The target was a DUF4168 domain-containing protein from Pontibacter.

Target sequence: MELTKKVKGTIATAFVMASMCFGSAASAQGTATPQPQNQQQQIEDFSDEELKTFVQASAKAMTVQQKSQEEMMAVIEKENLSIDKFNEMIQAHQQQKLEEIEATPEEMAAFNTAAQQIVEMQPKVQEEVQQAIEEEGLTVDKFERIMLAYQQNPAVQAKVNELAEQMQ

Starting minibinder: QSLLQKAQQLFNEVQKAYDNADPHTIVYYMYQLAKLSQEVQEEEEDEDDDDDDDEEEELIEAKFLILAIYMELLKMAAQQ

A model of the two together, with the target as the first chain:
């Protein structure tokens, strides 16, 4: 409970902590004993070719993401529910006020159907993202390690940014 | 609030929701991420020689963070 972060601040540290917990959380001691004072394990060295491949794989994964987002919007429209009405309903759901919204039974059914269909399409999208990454020659595991390093290592971030600018 | 700051806030919200998300909550975050992704794309299209290098690099960082959030949402949805 040593968190002082109730305010909107830099979130990068929280990202690192959450990502690392999945692999080692079996002990669930929580609040970890600090790692050894030397944190060399967090400075993984990636070759320029690996970083270039990461940028290429990221571009393909981003294309899959954009296409999936367009498909999500199409699912909503197919249910005869305007995007504006969907937005109103999903916001009300997050506020636990969906039962207070003015919606016809048909709109409520459309909302629930669209949400279910959107969730059900995601396993296929996950496979497409994995395939996009692997087609460039990275395992998903290596891709995720580079992504984590991008978020927390300024040298990795600078090099990846340079490479990403070259691909524009 | 910059687009990168919005992405950082969204990532924190998604991580807090990871274990408790019902299907509508997952869709809520996918919809929020889609809107943020569109804002970044529009800002990127307006980016020209008028912008400095720091603004361009912030958009790049936002795109990578948006991708990271998306991959987390896919994992959450796969648990349904």
């Amino acid at each position: 409970m040593e968190l002082t972060k109730k305010v909107k601040g830099t979130i990068a540290t929280a990202f690192v902590m959450a990502s690392m917990c999945f692999g080692s959380a079996a002990s669930a001691q929580g609040t970890a004993t600090p790692q050894p004072q030397n944190q060399q394990q967090q400075i993984e060295d990636f070759s320029d070719e690996e970083l270039k491949t990461f940028v290429q794989a990221s571009a393909k994964a981003m294309t899959v993401q954009q296409k999936s987002q367009e498909e999500m919007m199409a699912v909503i429209e197919k249910e005869n529910l305007s995007i504006d009405k969907f937005n109103e309903m999903i916001q009300a759901h997050q506020q636990q006020k969906l039962e207070e919204i003015e919606a016809t039974p048909e709109e409520m059914a459309a909302f629930n159907t669209a949400a279910q269909q959107i969730v059900e399409m995601q396993p296929k999208v996950q496979e497409e993202v994995q395939q996009a990454i692997e087609e460039e020659g990275l395992t998903v595991d290596k891709f995720e390690r580079i992504m984590l390093a991008y978020q927390q290592n300024p040298a990795v971030q600078a090099k990846v940014n340079e490479l990403a600018e070259q691909m524009q | 609030q910059s687009l990168l700051q919005k992405a950082q806030q969204l990532f924190n919200e998604v991580q807090k929701a990871y274990d408790n998300a019902d299907p509508h909550t997952i869709v809520y975050y996918m919809y929020q991420l889609a809107k943020l992704s569109q804002e970044v794309q529009e800002e990127e299209e307006d980016e020209d020689d008028d912008d400095d290098d720091d603004e361009e690099e912030e958009l790049i960082e936002a795109k990578f963070l948006i991708l990271a959030i998306y991959m987390e949402l896919l994992k959450m949805a796969a648990q349904q």

Nothing here was measured at the bench: every structure and every effect on binding was computed.

## Variant 1

With Glu56 to Arg and Tyr70 to Val, the binder was predicted to grip the target far worse. Tyr70 had rested against the target's Gln65 and Val125 and hydrogen-bonded to its Ser68. Valine, short and lacking a hydroxyl, met target Met72 and Ile118 in a different binding pose. Arg56 removed a like-charge pairing with target Glu165 but found no steady partner. The start remained the working design.

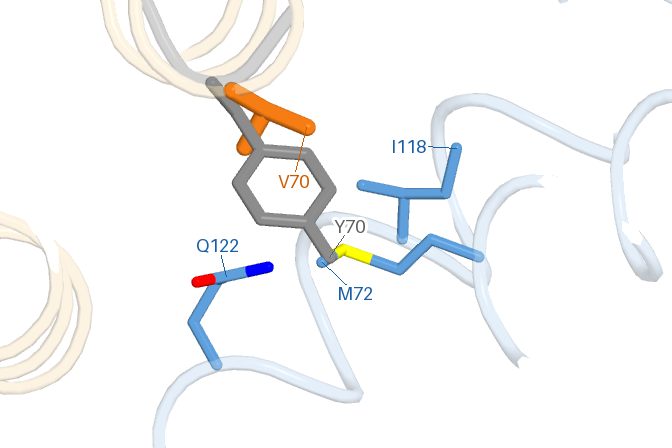
Tyr70 to Val near target Met72, Ile118 and Gln122, with the old binder laid onto the new pose (old side chain gray, new orange, target blue). Throughout, dashed lines are the polar contacts of just the one model drawn; the text goes by what most predictions agree on, which may be fewer bonds.

## Variant 2

For the binder carrying Tyr28 to Leu and Tyr70 to Gln, modelled association was strongly disfavored relative to the working design. Leu28 kept target Ile90 and Gln94 but lost Gln91, while Gln70 held only target Gln65. The binder shifted, perhaps because two broad rings had helped seat it.

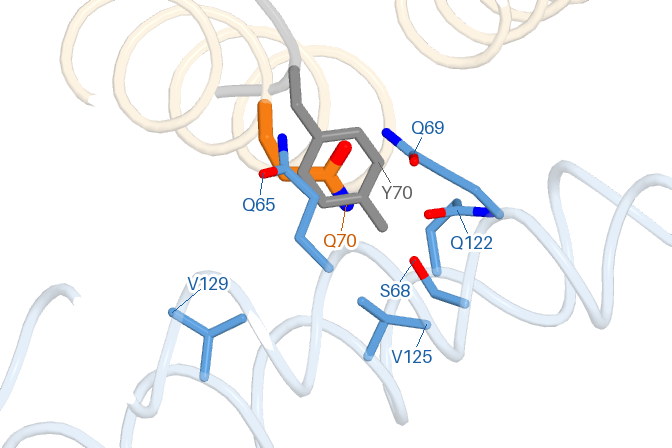
Tyr70 to Gln beside target Gln65, Ser68 and Val125.

## Variant 3

Predicted binding under Leu74 to Ala and Ala77 to Asn was impaired. Leu74 had nestled among target Gln122, Val125, Gln126 and Val129; alanine reached only Gln126. Asn77 hydrogen-bonded to the backbone of target Val119, apparently too little to repay the lost hydrophobic packing.

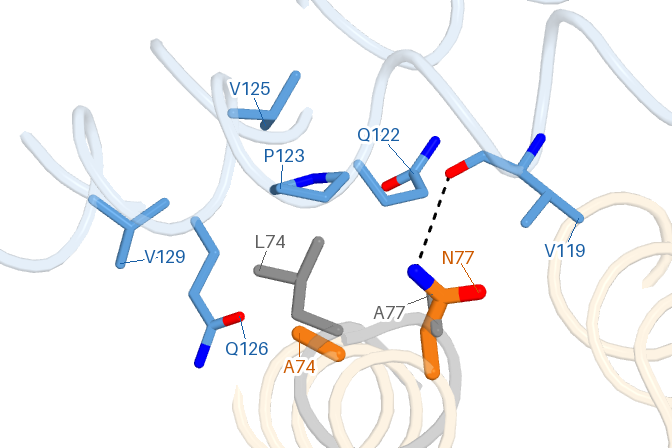
Leu74 to Ala and Ala77 to Asn, with target Val119, Gln126 and Val129.

## Variant 4

Glu57 to Asp and Leu67 to Ile made the binder inferior to the working design in computed binding. Asp57 still left a negative charge near target Glu165. Ile67 traded target Ser58 for Phe143, and the binder's Phe64 lost target Met62. Branching closer to the backbone may have disturbed the fit.

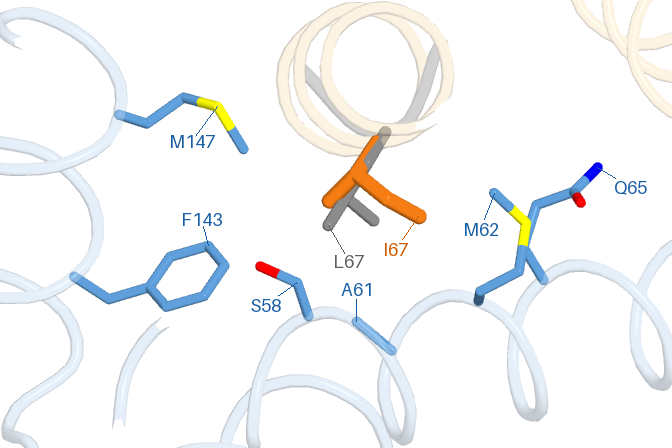
Leu67 to Ile among target Ser58, Met62 and Phe143.

## Variant 5

The predicted verdict on Phe11 to Ala and Glu61 to Asp was greatly reduced binding. Glu61 had lain against target Tyr150 and hydrogen-bonded to Gln157; the shorter aspartate bonded to Tyr150 and Asn161 but lost that packing. Binder position 11 had no steady target contact either way, so its share was unclear.

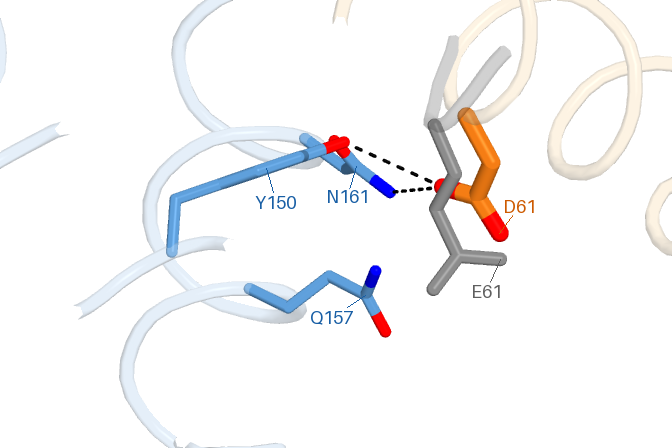
Glu61 to Asp near target Tyr150, Gln157 and Asn161.

## Variant 6

Gln32 to Leu and Leu67 to Arg: a probable impairment in modelled binding. Position 32 gave up only a glancing contact. Arg67 kept target Ser58 and Met62 but lost Ala61 and Met147, suggesting that a charge suited this oily patch poorly.

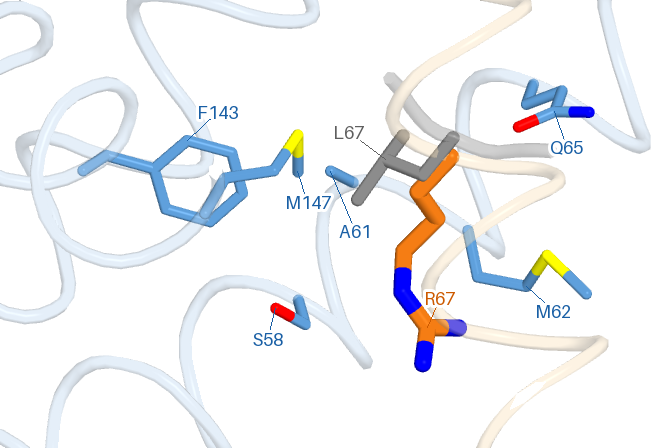
Leu67 to Arg among target Ala61, Met62 and Met147.

## Variant 7

With Pro23 to Gln and Ile60 to Gly, the binder's predicted grip was far weaker. Gln23 settled against target Ala115, Gln116 and Val119, but Gly60 gave up isoleucine's contact with target Glu165. Glycine also tends to loosen helices, which may have added to the cost.

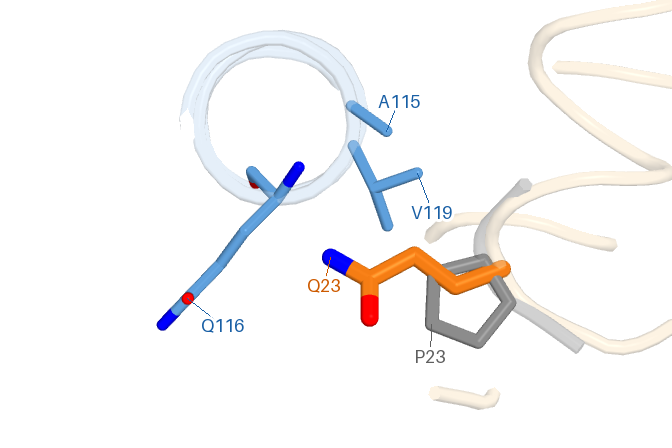
Pro23 to Gln beside target Ala115, Gln116 and Val119.

## Variant 8

For the binder carrying Asn12 to Gln and Glu56 to Asp, computed association was on par with the working design, which was retained. Neither new residue engaged the target steadily, and withdrawing a negative charge from target Glu165 brought no evident benefit.

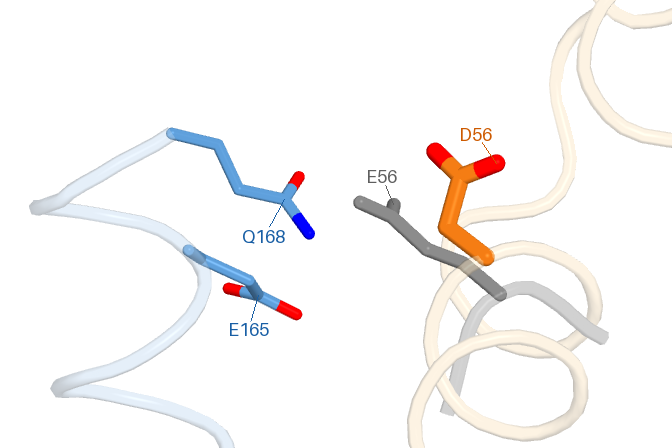
Glu56 to Asp, with target Glu165 and Gln168.

## Variant 9

Predicted binding under Phe64 to Met and Lys75 to Arg was improved. Met64 lost target Val160 but kept Phe54, Ser58, Met62, Met147 and Tyr150, while Arg75 preserved the salt bridge to target Glu144. Methionine's flexibility or arginine's broader charged group might have helped. Both changes entered the working design.

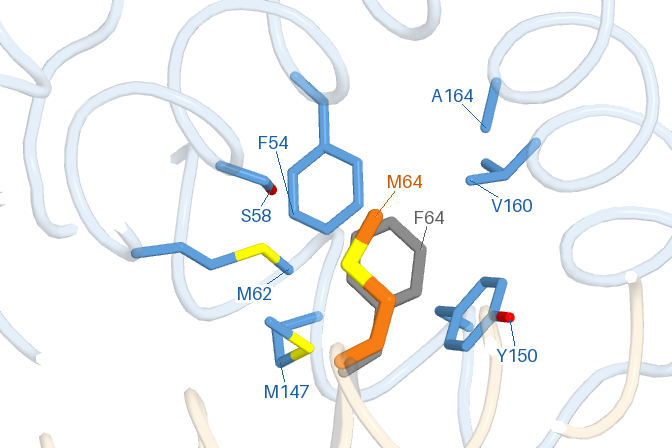
Phe64 to Met among target Phe54, Met62 and Tyr150.

## Variant 10

In terms of expected binding, Leu67 to Ser and Tyr70 to Asn left the binder far inferior to the working design. Ser67 merely grazed target Ser58 and Met147, and Asn70 hardly reached target Gln65 and Val129. Small polar groups probably left the space of the larger originals unfilled.

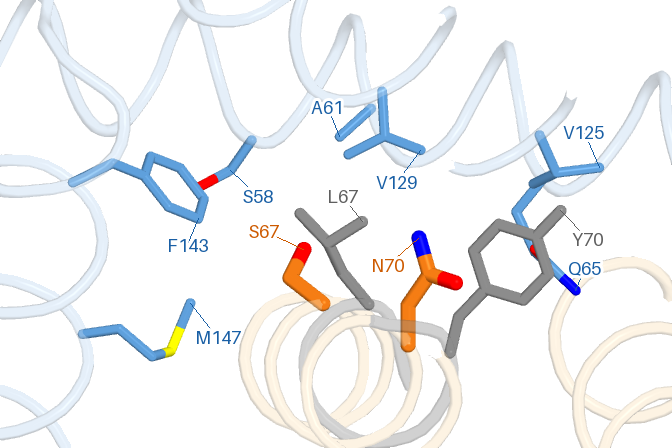
Leu67 to Ser and Tyr70 to Asn, with target Ser58, Gln65 and Met147.

## Variant 11

The computed verdict on Val27 to Ile and Glu72 to Lys was essentially unchanged binding. Isoleucine added target Val119 to valine's hydrophobic contacts, but the binder's His24 lost its hydrogen bond to target Asn112, possibly offsetting the gain. Position 72 had no steady target partner. Neither change was kept.

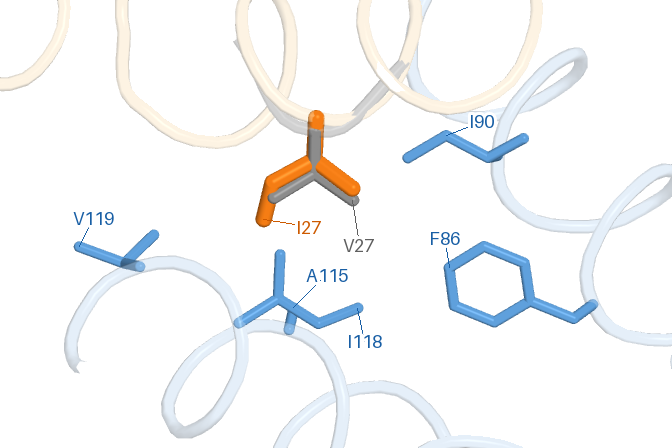
Val27 to Ile among target Phe86, Ile90 and Val119.

## Variant 12

Ala34 to Gly and Lys63 to Arg: a probable setback for predicted binding. Without alanine's methyl group, position 34 only brushed target Gln69, while Arg63 stayed against target Met62. The binder shifted and its Val27 lost target Ile90, perhaps because glycine loosened the second helix.

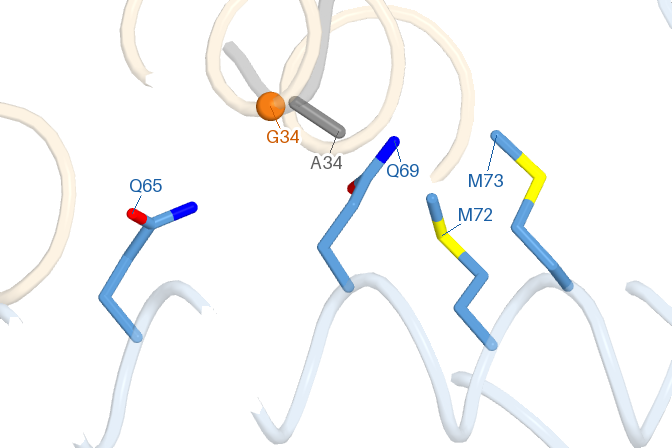
Ala34 to Gly near target Gln65 and Gln69.

## Variant 13

With Ser37 to Asn and Ala68 to Tyr, the binder was predicted to grip the target better. Asn37 hydrogen-bonded to target Gln69, which serine had scarcely reached. Tyr68 kept alanine's contact with target Met147 and extended to Gln151. Longer reach at either site could explain the gain, and both changes joined the working design.

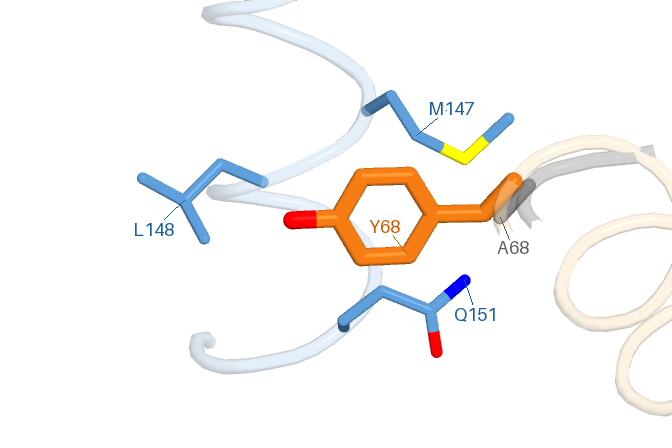
Ala68 to Tyr beside target Met147 and Gln151.

## Variant 14

For the binder carrying Gln15 to Arg and Ala34 to Tyr, modelled association roughly matched the working design. Position 15 had no steady target contact. Tyr34 kept target Gln69 and added Met72 and Met73, so the contacts did not explain the tie. Neither change was kept.

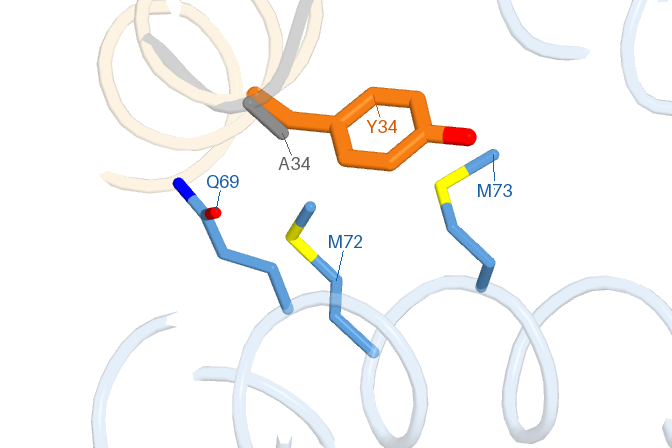
Ala34 to Tyr against target Gln69, Met72 and Met73.

## Variant 15

Computed binding under Ile60 to Arg and Ala78 to Leu was preserved. Arg60 kept target Ala164 and exchanged Glu165 for Asn161, its long stem plausibly standing in for isoleucine. Leu78 lay against target Pro123 and Gln126, where alanine had made little contact. The working design stayed as it was.

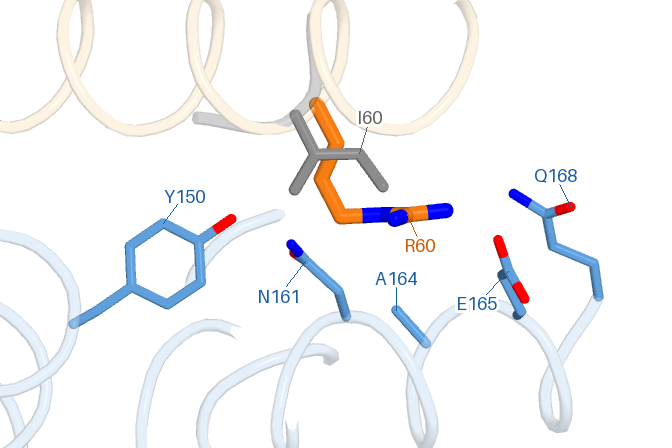
Ile60 to Arg near target Asn161, Ala164 and Glu165.

## Variant 16

In predicted binding, Phe11 to Gln and Glu72 to Leu left the binder level with the working design. Gln11 gained a hydrogen bond to target Gln151, perhaps worth little more than the bonds to water it replaced. Position 72 again found no steady partner, and neither change was kept.

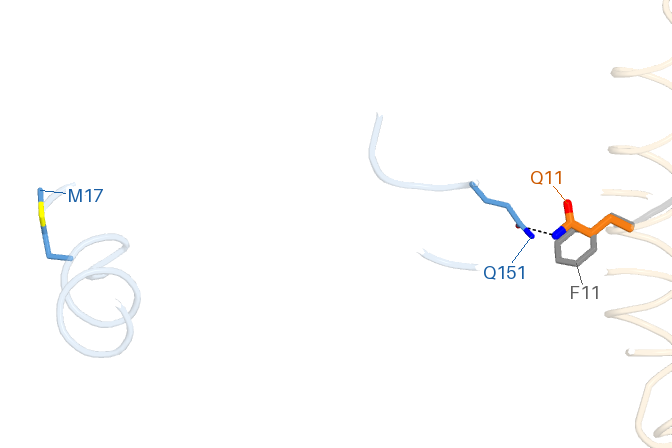
Phe11 to Gln, with target Met17 and Gln151.

## What this target wanted

The best design overall carried Ser37 to Asn, Phe64 to Met, Ala68 to Tyr and Lys75 to Arg. It was predicted to bind better than the start, with a confidently modelled interface.

Final minibinder: QSLLQKAQQLFNEVQKAYDNADPHTIVYYMYQLAKLNQEVQEEEEDEDDDDDDDEEEELIEAKMLILYIYMELLRMAAQQ

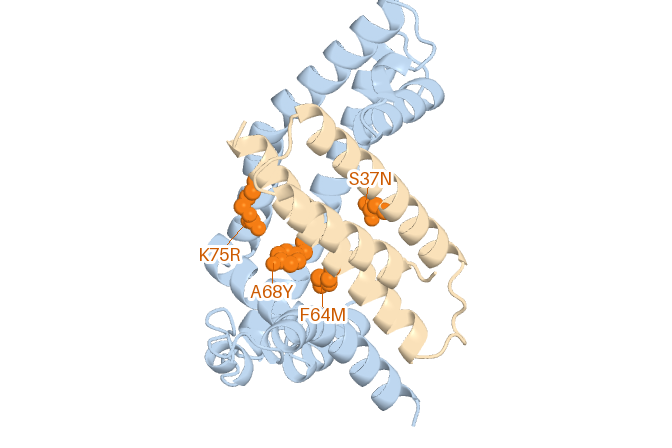
The final complex, target pale blue and binder pale orange, with the changed side chains as orange spheres.

The predictions favored a largely hydrophobic face on the binder's third helix: Met64 against target Phe54 and Tyr150, Leu67 against target Met62 and Met147, Tyr68 reaching target Gln151, Tyr70 bonding to target Ser68, and Leu74 against target Val125 and Val129. On the second helix, His24, Val27, Tyr28 and Tyr31 covered the patch around target Phe86 and Ile90. Polar partners completed the fit: Asn37 for target Gln69, Glu61 for target Asn161 or Gln157, and a positive charge at 75 for target Glu144.

The predictions disfavored designs that shrank binder positions 61, 70 or 74, replaced Leu67, or put glycine at 34 or 60, while extra bulk at 27, 34 or 78 brought no clear gain. Because the changes came in pairs, each single-position lesson remained an inference.